Sequence changes in a minibinder against a Comamonas UspA domain

The target was a UspA domain-containing protein from Comamonas.

Target sequence: MYTHIMIAVDGSSESLQAVREALKLIARGLRTEIALVNVQEPASLLELATRDADAIAAAAVQAGENLMSEAAALLDAEGVGYSMEVVLGEPGSMLLEMAEDLNADMVIMGARGMGALKSAIVGSVSKTVITHCRRPVLVVRSPEEEDLAEAEAAEDAA

Starting minibinder: MPEPEFSIRAEITVRLKLGEDRVAVSAPFEVAGPEPGDPEMLARVEEKRREAGRSAFTEAIRLLREERRRRRRR

Co-folded model of the target and the binder:
């Protein structure tokens, strides 16, 4: 059986755990292609229309490659091939568009990303994908991140 | 592991979606080696990944500039 799994990676520990969960599925016999997707948010990249567009875009691509390098290394170590997509645009809409363009059978992502509020259980990008994606979405929570979120929630409930 | 060689195949795509501008450039690469996890093979994979990323990005920016110039001329 062939599958194509898209994994959203933004450098957060939960996004790296999403890659590890995909590797666990593969180790248990799932045969799949992997697409790693990083979306660089345009707030700093709206300046691509400026005279410094090359330098700003180069920094964004370098940042995307750096953020995905650890995820790619996990796959490399297991001999798993992959595609790696660095996308400049709005994260939620781009992940939805990429899931359709890649014809993903499943999207795997962390519950929270680098920009999520510390008290949030699910980040805004993950919420957008869960709400609007037409494909199955596997949301991954880190034990360490989950424990911290629970502790913060308990403090806030006071 | 008894296979004569093992390879990692990957592809880097840089996509620019900025208003009306849509450009995507892909750069595939493949690295062969004796086994997964081999340190020299992993180093070559990282090097190839960075080269592919730079190549795809450079071409994507070039195409974006050409598209913007063409649109300005109507």
């Amino acid at each position: 059986m062939y599958t194509h799994i898209m994994i959203a990676v933004d450098g957060s520990s939960e996004s790296l755990q999403a890659v590890r969960e995909a590797l666990k599925l593969i180790a248990r016999g799932l045969r799949t292609e992997i697409a790693l997707v990083n979306v660089q948010e345009p707030a700093s990249l709206l300046e691509l229309a400026t005279r410094d567009a090359d330098a700003i875009a180069a920094a964004a691509v370098q940042a995307g490659e750096n953020l995905m390098s650890e995820a790619a290394a996990l796959l490399d170590a297991e001999g798993v091939g992959y595609s790696m997509e660095v996308v400049l645009g709005e994260p939620g809409s781009m992940l939805l568009e990429m899931a359709e363009d890649l014809n993903a059978d499943m999207v795997i992502m962390g519950a929270r990303g680098m920009g999520a509020l510390k008290s949030a259980i699910v980040g805004s990008v993950s919420k957008t994908v869960i709400t609007h994606c037409r494909r199955p979405v596997l949301v991954v929570r880190s034990p360490e991140e989950e424990d911290l979120a629970e502790a913060e929630a308990a403090e806030d409930a006071a | 592991m008894p296979e004569p060689e093992f390879s990692i195949r990957a592809e880097i795509t840089v996509r620019l979606k900025l208003g009306e501008d849509r450009v995507a450039v892909s750069a595939p690469f493949e690295v062969a080696g004796p086994e997964p996890g081999d340190p020299e093979m992993l180093a070559r994979v990282e090097e190839k990944r960075r080269e592919a990323g730079r190549s795809a990005f450079t071409e994507a920016i070039r195409l974006l500039r050409e598209e913007r110039r063409r649109r300005r001329r109507r």

All structures and outcomes described here were computed rather than measured, with the effect of each change inferred from a prediction of the complex.

The first step was Val45Ile, in the binder's first helix, where the valine lay against the target's Asp76. The variant ranked about level with the starting sequence, which remained the working design. Isoleucine met the same aspartate, and elsewhere the binder's Arg15 gained a salt bridge to the target's Asp101. The added carbon found no new partner, which may explain why it made so little difference.

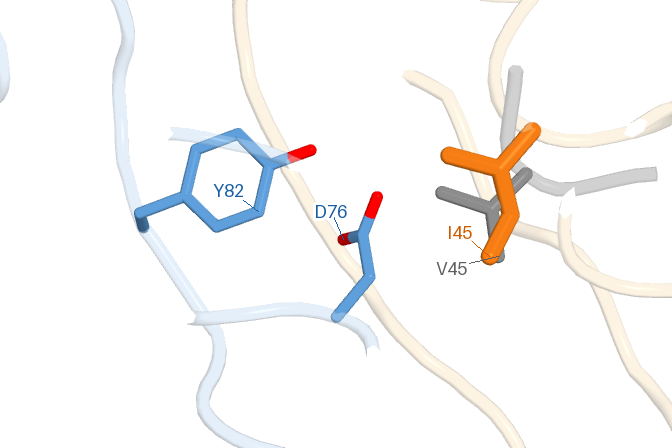
Val45Ile beside the target's Asp76 and Tyr82, with the old side chain in gray, the new one in orange and target residues in blue. These views use one predicted model apiece and draw its polar contacts as dashes; only those that persist from model to model count as bonds in the text.

Pro36Asp altered a binder loop whose proline rested on the target's Glu78 and Gly79. Predicted binding was essentially unchanged, and proline stayed. The aspartate only grazed the target's Asp76, Ala77 and Gly79, and was perhaps too loosely engaged for its charge to matter.

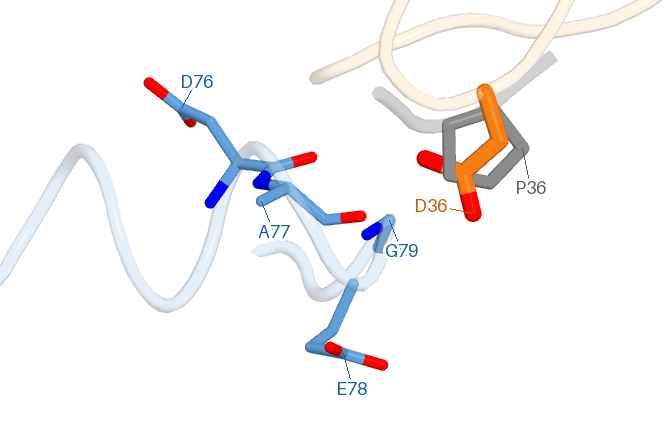
Pro36Asp with the target's Asp76, Ala77, Glu78 and Gly79.

Arg49Glu reversed a charge in the binder's first helix. The arginine lay against the target's Ala72 and Met84, formed a salt bridge with Asp76 and made a hydrogen bond to Tyr82. The variant was expected to be a weaker binder and was dropped. It could not be placed reliably on the target, so its contacts were unknown. Glutamate could not replace the salt bridge and might have been repelled by Asp76.

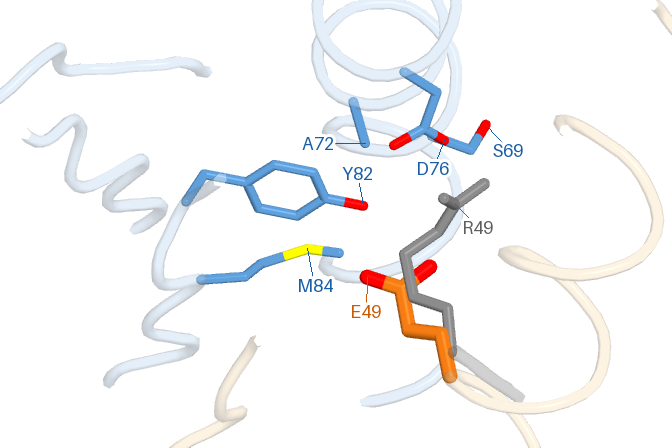
Arg49Glu laid onto the earlier design's pose, with the target's Ser69, Ala72, Asp76, Tyr82 and Met84.

Ile12Val shortened a side chain on the binder's first strand, which paired with a target strand through backbone hydrogen bonds. The isoleucine touched the target's Met84. This variant ranked higher and became the working design. Valine kept the methionine contact, while the binder's Ile61 lost its contact with the target's Ala57. The contacts did not explain the gain, though a smaller side chain that still suited a strand may have fitted more easily.

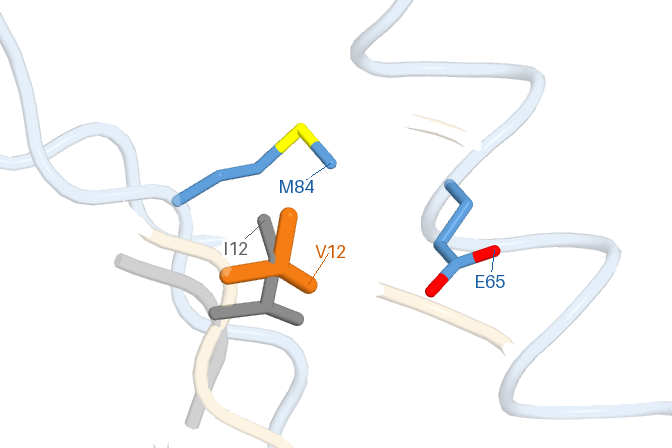
Ile12Val with the target's Glu65 and Met84.

Pro36Asn returned to the binder loop, where proline now only brushed the target's Ala77, Glu78 and Gly79. The ranking hardly moved, and the change was not kept. Asparagine made a hydrogen bond to the backbone of the target's Gly79, while the binder's Leu18 lost contact with the target's Leu88. A hydrogen bond at the edge of an interface often adds little, since water can satisfy the same groups.

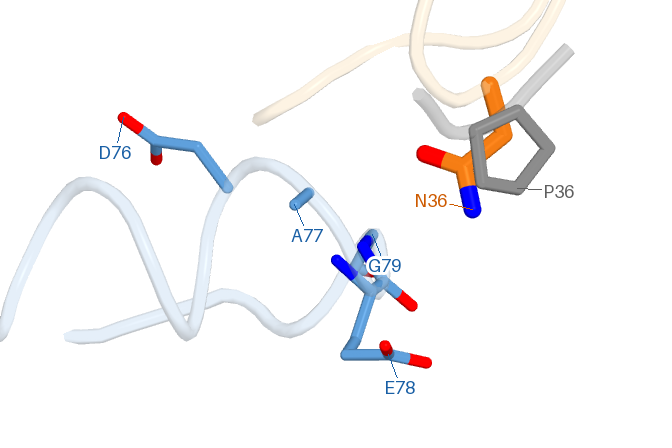
Pro36Asn with the target's Asp76, Ala77, Glu78 and Gly79.

Next came Glu46Leu, in the binder's first helix, at a glutamate with no consistent partner on the target. The variant was expected to bind about as well as the working design and was set aside. Leucine just reached the target's Ser69, while the binder's Leu18 and Val45 lost their contacts with the target's Leu88 and Asp76. The new side chain apparently found too little nonpolar surface to be useful.

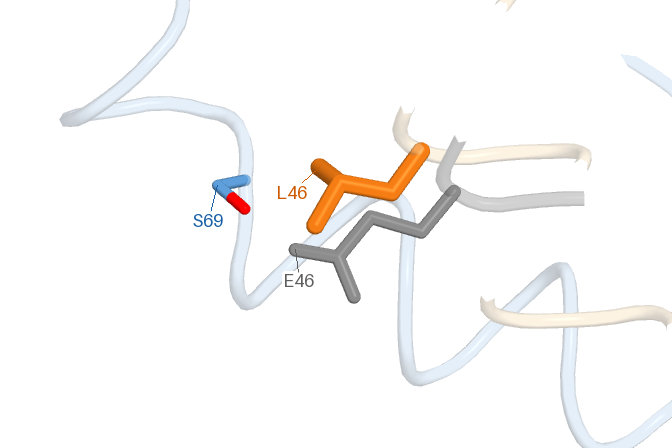
Glu46Leu with the target's Ser69.

Arg49Met put a long, uncharged side chain in place of the binder arginine that lay along the target's Ala72, Tyr82 and Met84 and made polar bonds to Asp76 and Tyr82. It ranked far lower, and arginine was retained. The prediction gave no dependable arrangement for the complex. Methionine could imitate the arginine's nonpolar stem but not its charged tip, which suggested that nonpolar contact alone was insufficient here.

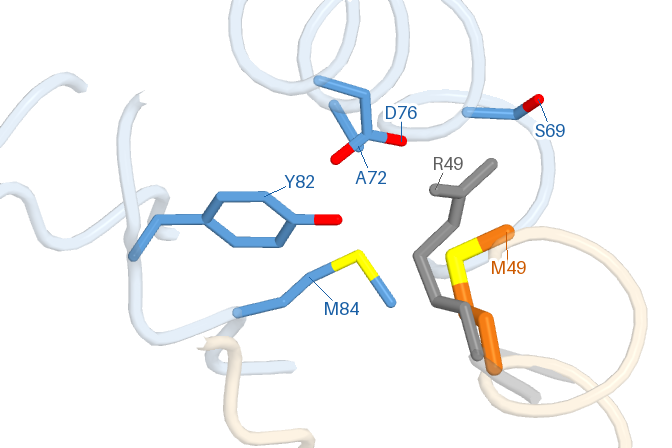
Arg49Met laid onto the earlier design's pose, with the target's Ser69, Ala72, Asp76, Tyr82 and Met84.

Val12Lys placed a positive charge on the binder's first strand, where valine touched the target's Met84. The result was expected to be a weaker binder, so valine stayed. Lysine kept the methionine contact and formed a salt bridge with the target's Glu65, and the binder's Arg22 gained another with the target's Glu97. These pairs may not have repaid the cost of confining a long, charged side chain. As with isoleucine, the larger residue fared worse than valine.

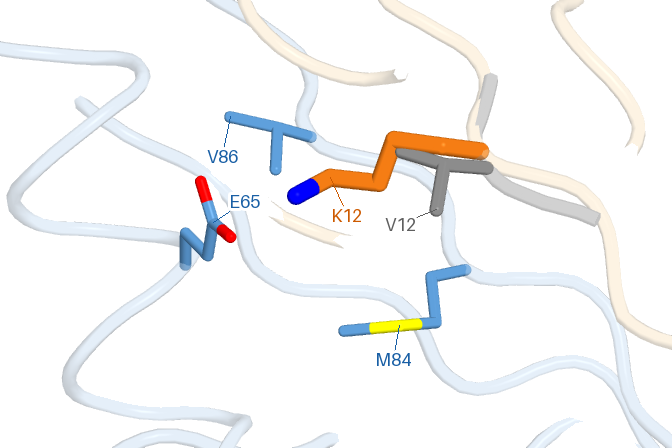
Val12Lys with the target's Glu65, Met84 and Val86.

Arg68Val lay near the end of the binder's first helix, where the arginine made only glancing contact with the target's Ala53. The variant ranked lower and was discarded. Valine had no lasting target contact. Elsewhere, the binder's Thr13 and Arg22 gained polar bonds to the target's Glu85 and Glu97, while its Lys17, Leu18 and Val45 lost their links to Asp101, Leu88 and Asp76. No local contact accounted for the result. Valine's poor fit to helices, or the loss of positive charge near an acidic target, could have contributed.

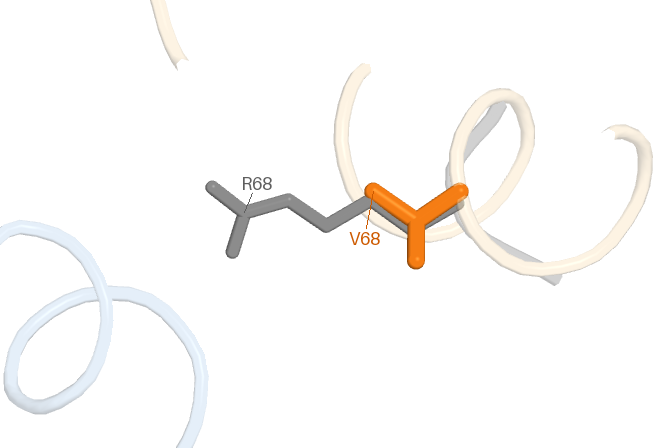
Arg68Val with the old binder laid onto the new pose and no target residue close enough to be drawn.

Glu11Met changed a residue of the binder's first strand that made backbone hydrogen bonds with the target's Tyr82 and Met84, touched Ser83 and sat near the like charge of Glu85. No real difference in binding was predicted, and glutamate remained. Methionine preserved the backbone bonds and the serine contact. The binder's Pro36 gained contact with the target's Gly79, while its Leu18 and Val45 lost theirs with the target. This position seemed to work mainly through its backbone, with little penalty from the neighboring negative charges.

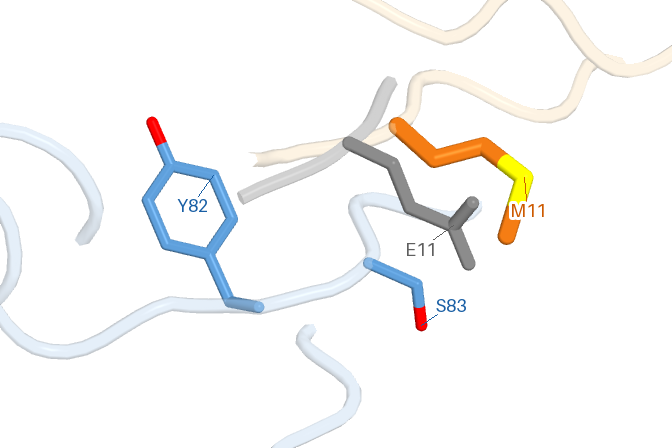
Glu11Met with the target's Tyr82 and Ser83.

Ile8Leu moved the branch point of a side chain early in the binder's first strand, where isoleucine touched the target's Asp76. The variant was expected to be a stronger binder and became the working design. Leucine reached the target's Gly79 and Val80 as well as Asp76. The binder's Pro36 also settled against Gly79, its Gly37 formed a backbone hydrogen bond with the target's Ala77, and its Arg22 paired with the target's Glu97. Leucine's shape probably fitted better where the target helix turned into a loop, letting the binder's own loop draw closer.

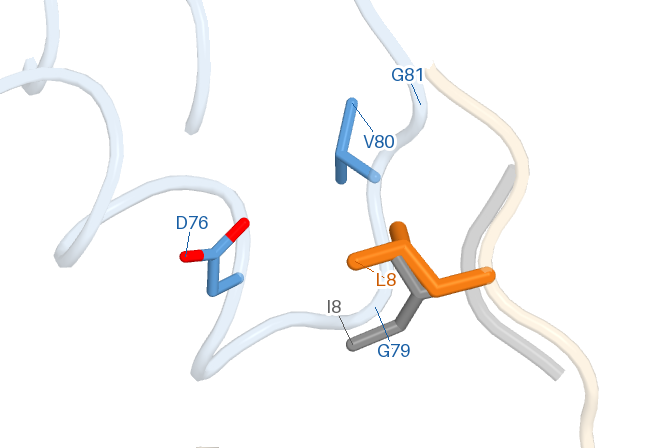
Ile8Leu with the target's Asp76, Gly79, Val80 and Gly81.

Lys17Phe lay toward the other end of that binder strand. The lysine made a backbone hydrogen bond with the target's Leu88, touched Met94 and formed a salt bridge with Glu97. The variant ranked higher, and the change was carried forward. Phenylalanine kept the backbone bond and the methionine contact but gave up the salt bridge. An aromatic ring likely covered the nonpolar Met94 better than a flexible lysine, outweighing an exposed ion pair.

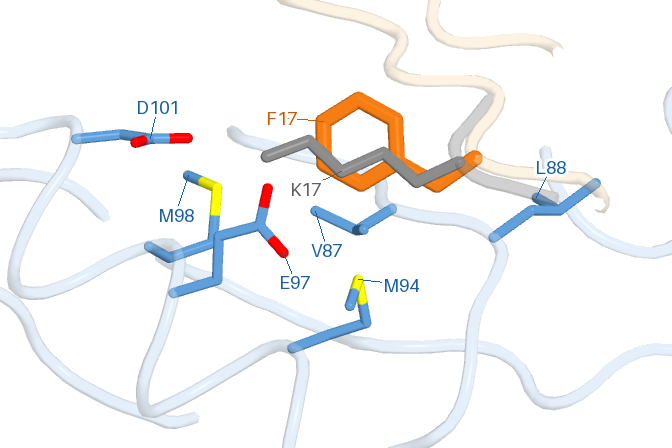
Lys17Phe with the target's Val87, Leu88, Met94, Glu97, Met98 and Asp101.

Arg49His tried a shorter, ring-shaped side chain at the binder arginine, which still bonded to the target's Asp76 and Tyr82 and lay against Ala72 and Met84. The variant was expected to be a much weaker binder and was not kept. Its position on the target was too uncertain for contacts to be assigned. Histidine is mostly neutral at physiological pH and, like glutamate and methionine, presumably could not supply arginine's combination of reach and positive charge.

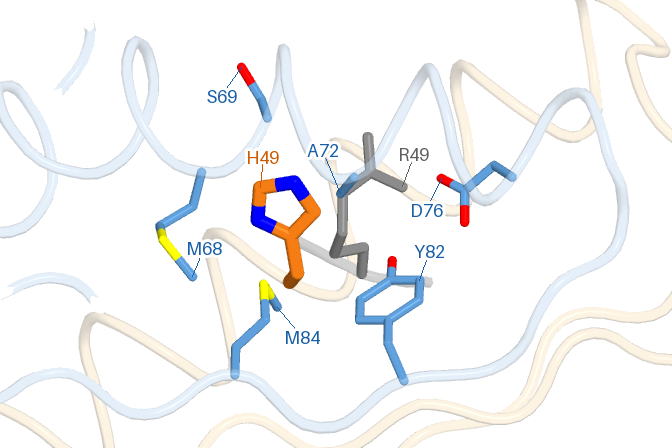
Arg49His with the target's Met68, Ser69, Ala72, Asp76, Tyr82 and Met84.

Leu16Glu introduced a charge where a leucine on the binder's first strand lay against the target's Leu88. It ranked lower, leaving the working design as it was. Glutamate still touched Leu88, but that target residue lost its backbone bond to the binder's Phe17 and its contact with Leu18. The binder's Ile61 also parted from the target's Asp54, although Phe17 and Arg22 gained contacts with the target's Met98 and Asp101. A carboxylate on this nonpolar surface probably loosened the end of the strand pairing.

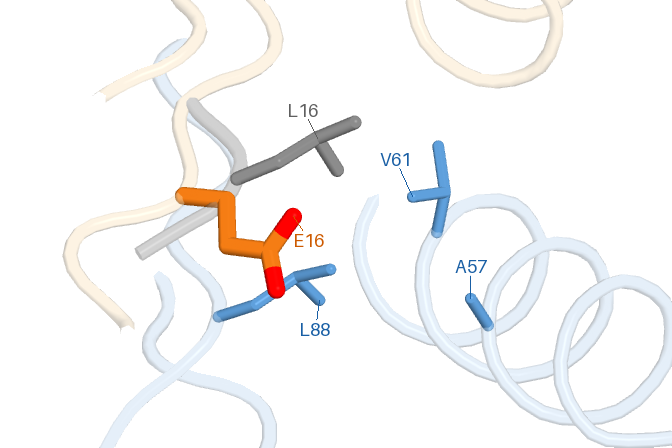
Leu16Glu with the target's Ala57, Val61 and Leu88.

Arg15Glu reversed the charge of the preceding binder residue. The arginine formed a salt bridge with the target's Glu85, made backbone hydrogen bonds with Val86 and Leu88, and lay across Val87 and Met98. The variant ranked far below the working design and was dropped. No trustworthy complex emerged. Glutamate would have faced the like charge of Glu85 and covered less nonpolar surface, and either effect could have disturbed the paired strands.

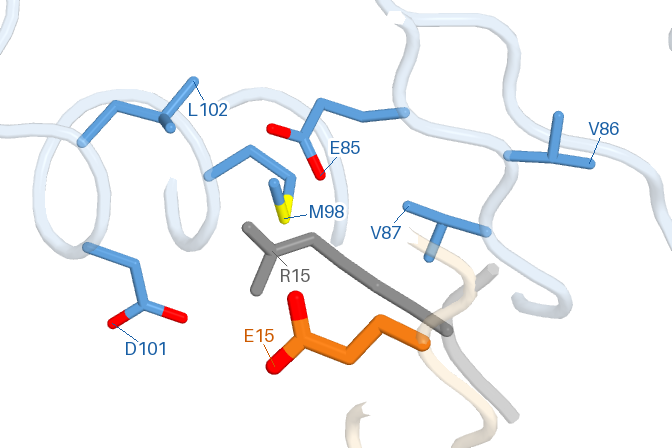
Arg15Glu with the target's Glu85, Val86, Val87, Met98, Asp101 and Leu102.

Phe17Tyr added a hydroxyl to the binder ring that touched the target's Met94, at a residue whose backbone bonded to Leu88. The two versions ranked about equally, and phenylalanine stayed. Tyrosine kept both interactions, also touched the target's Val87 and Glu97, and made a hydrogen bond to Asp101. The extra contacts brought no evident benefit, suggesting that the shared aromatic ring was what counted.

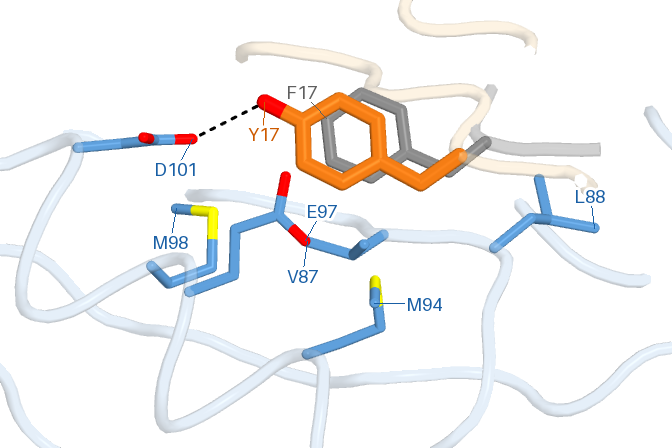
Phe17Tyr with the target's Val87, Leu88, Met94, Glu97, Met98 and Asp101.

Pro36Ala removed the ring of the binder's loop proline, which rested on the target's Gly79. The variant was expected to be neither a stronger nor a weaker binder, and proline was kept. Alanine only skimmed the target's Ala77, Glu78 and Gly79. Together with aspartate and asparagine, it suggested that this side chain contributed little.

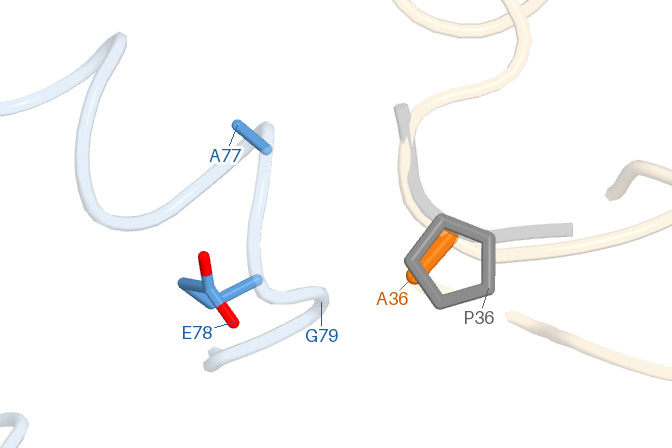
Pro36Ala with the target's Ala77, Glu78 and Gly79.

The best design combined Ile12Val, Ile8Leu and Lys17Phe. It ranked far higher than the starting sequence, and its interface was predicted with confidence.

Final minibinder: MPEPEFSLRAEVTVRLFLGEDRVAVSAPFEVAGPEPGDPEMLARVEEKRREAGRSAFTEAIRLLREERRRRRRR

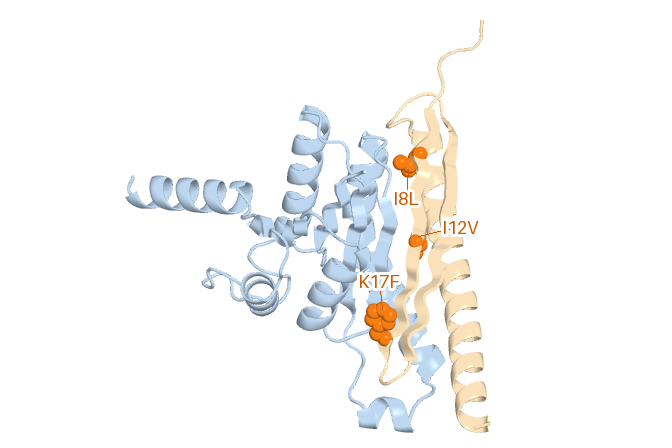
The final complex, with the target in pale blue, the binder in pale orange and the side chains that differ from the start as orange spheres.

The predictions favored a binder that paired a strand with the target's Tyr82 to Leu88, through the backbones of binder residues 11, 13, 15 and 17, and laid a helix alongside it. Arginine was favored at binder position 49, facing the target's Asp76 and Tyr82, and at position 15, facing Glu85. Each joined a salt bridge to nonpolar contact, and every replacement tried ranked lower. Farther along the helix, the binder's Phe57 lay on the target's Ala57, Ala58 and Val61 and its Arg65 paired with Asp54, though neither was varied.

Along the binder strand, the predictions preferred nonpolar side chains of the appropriate shape: leucine at 8 against the target's Gly79 and Val80, a compact valine at 12 against Met84, leucine at 16 against Leu88, and phenylalanine or tyrosine at 17 against Met94. Binder positions 11, 36, 45 and 46 tolerated the changes tried. The predictions argued against glutamate at 15, 16 or 49, methionine or histidine at 49, lysine at 12 and valine at 68. An added salt bridge or hydrogen bond did not by itself improve predicted binding, and the gains all came with nonpolar side chains on the paired strand.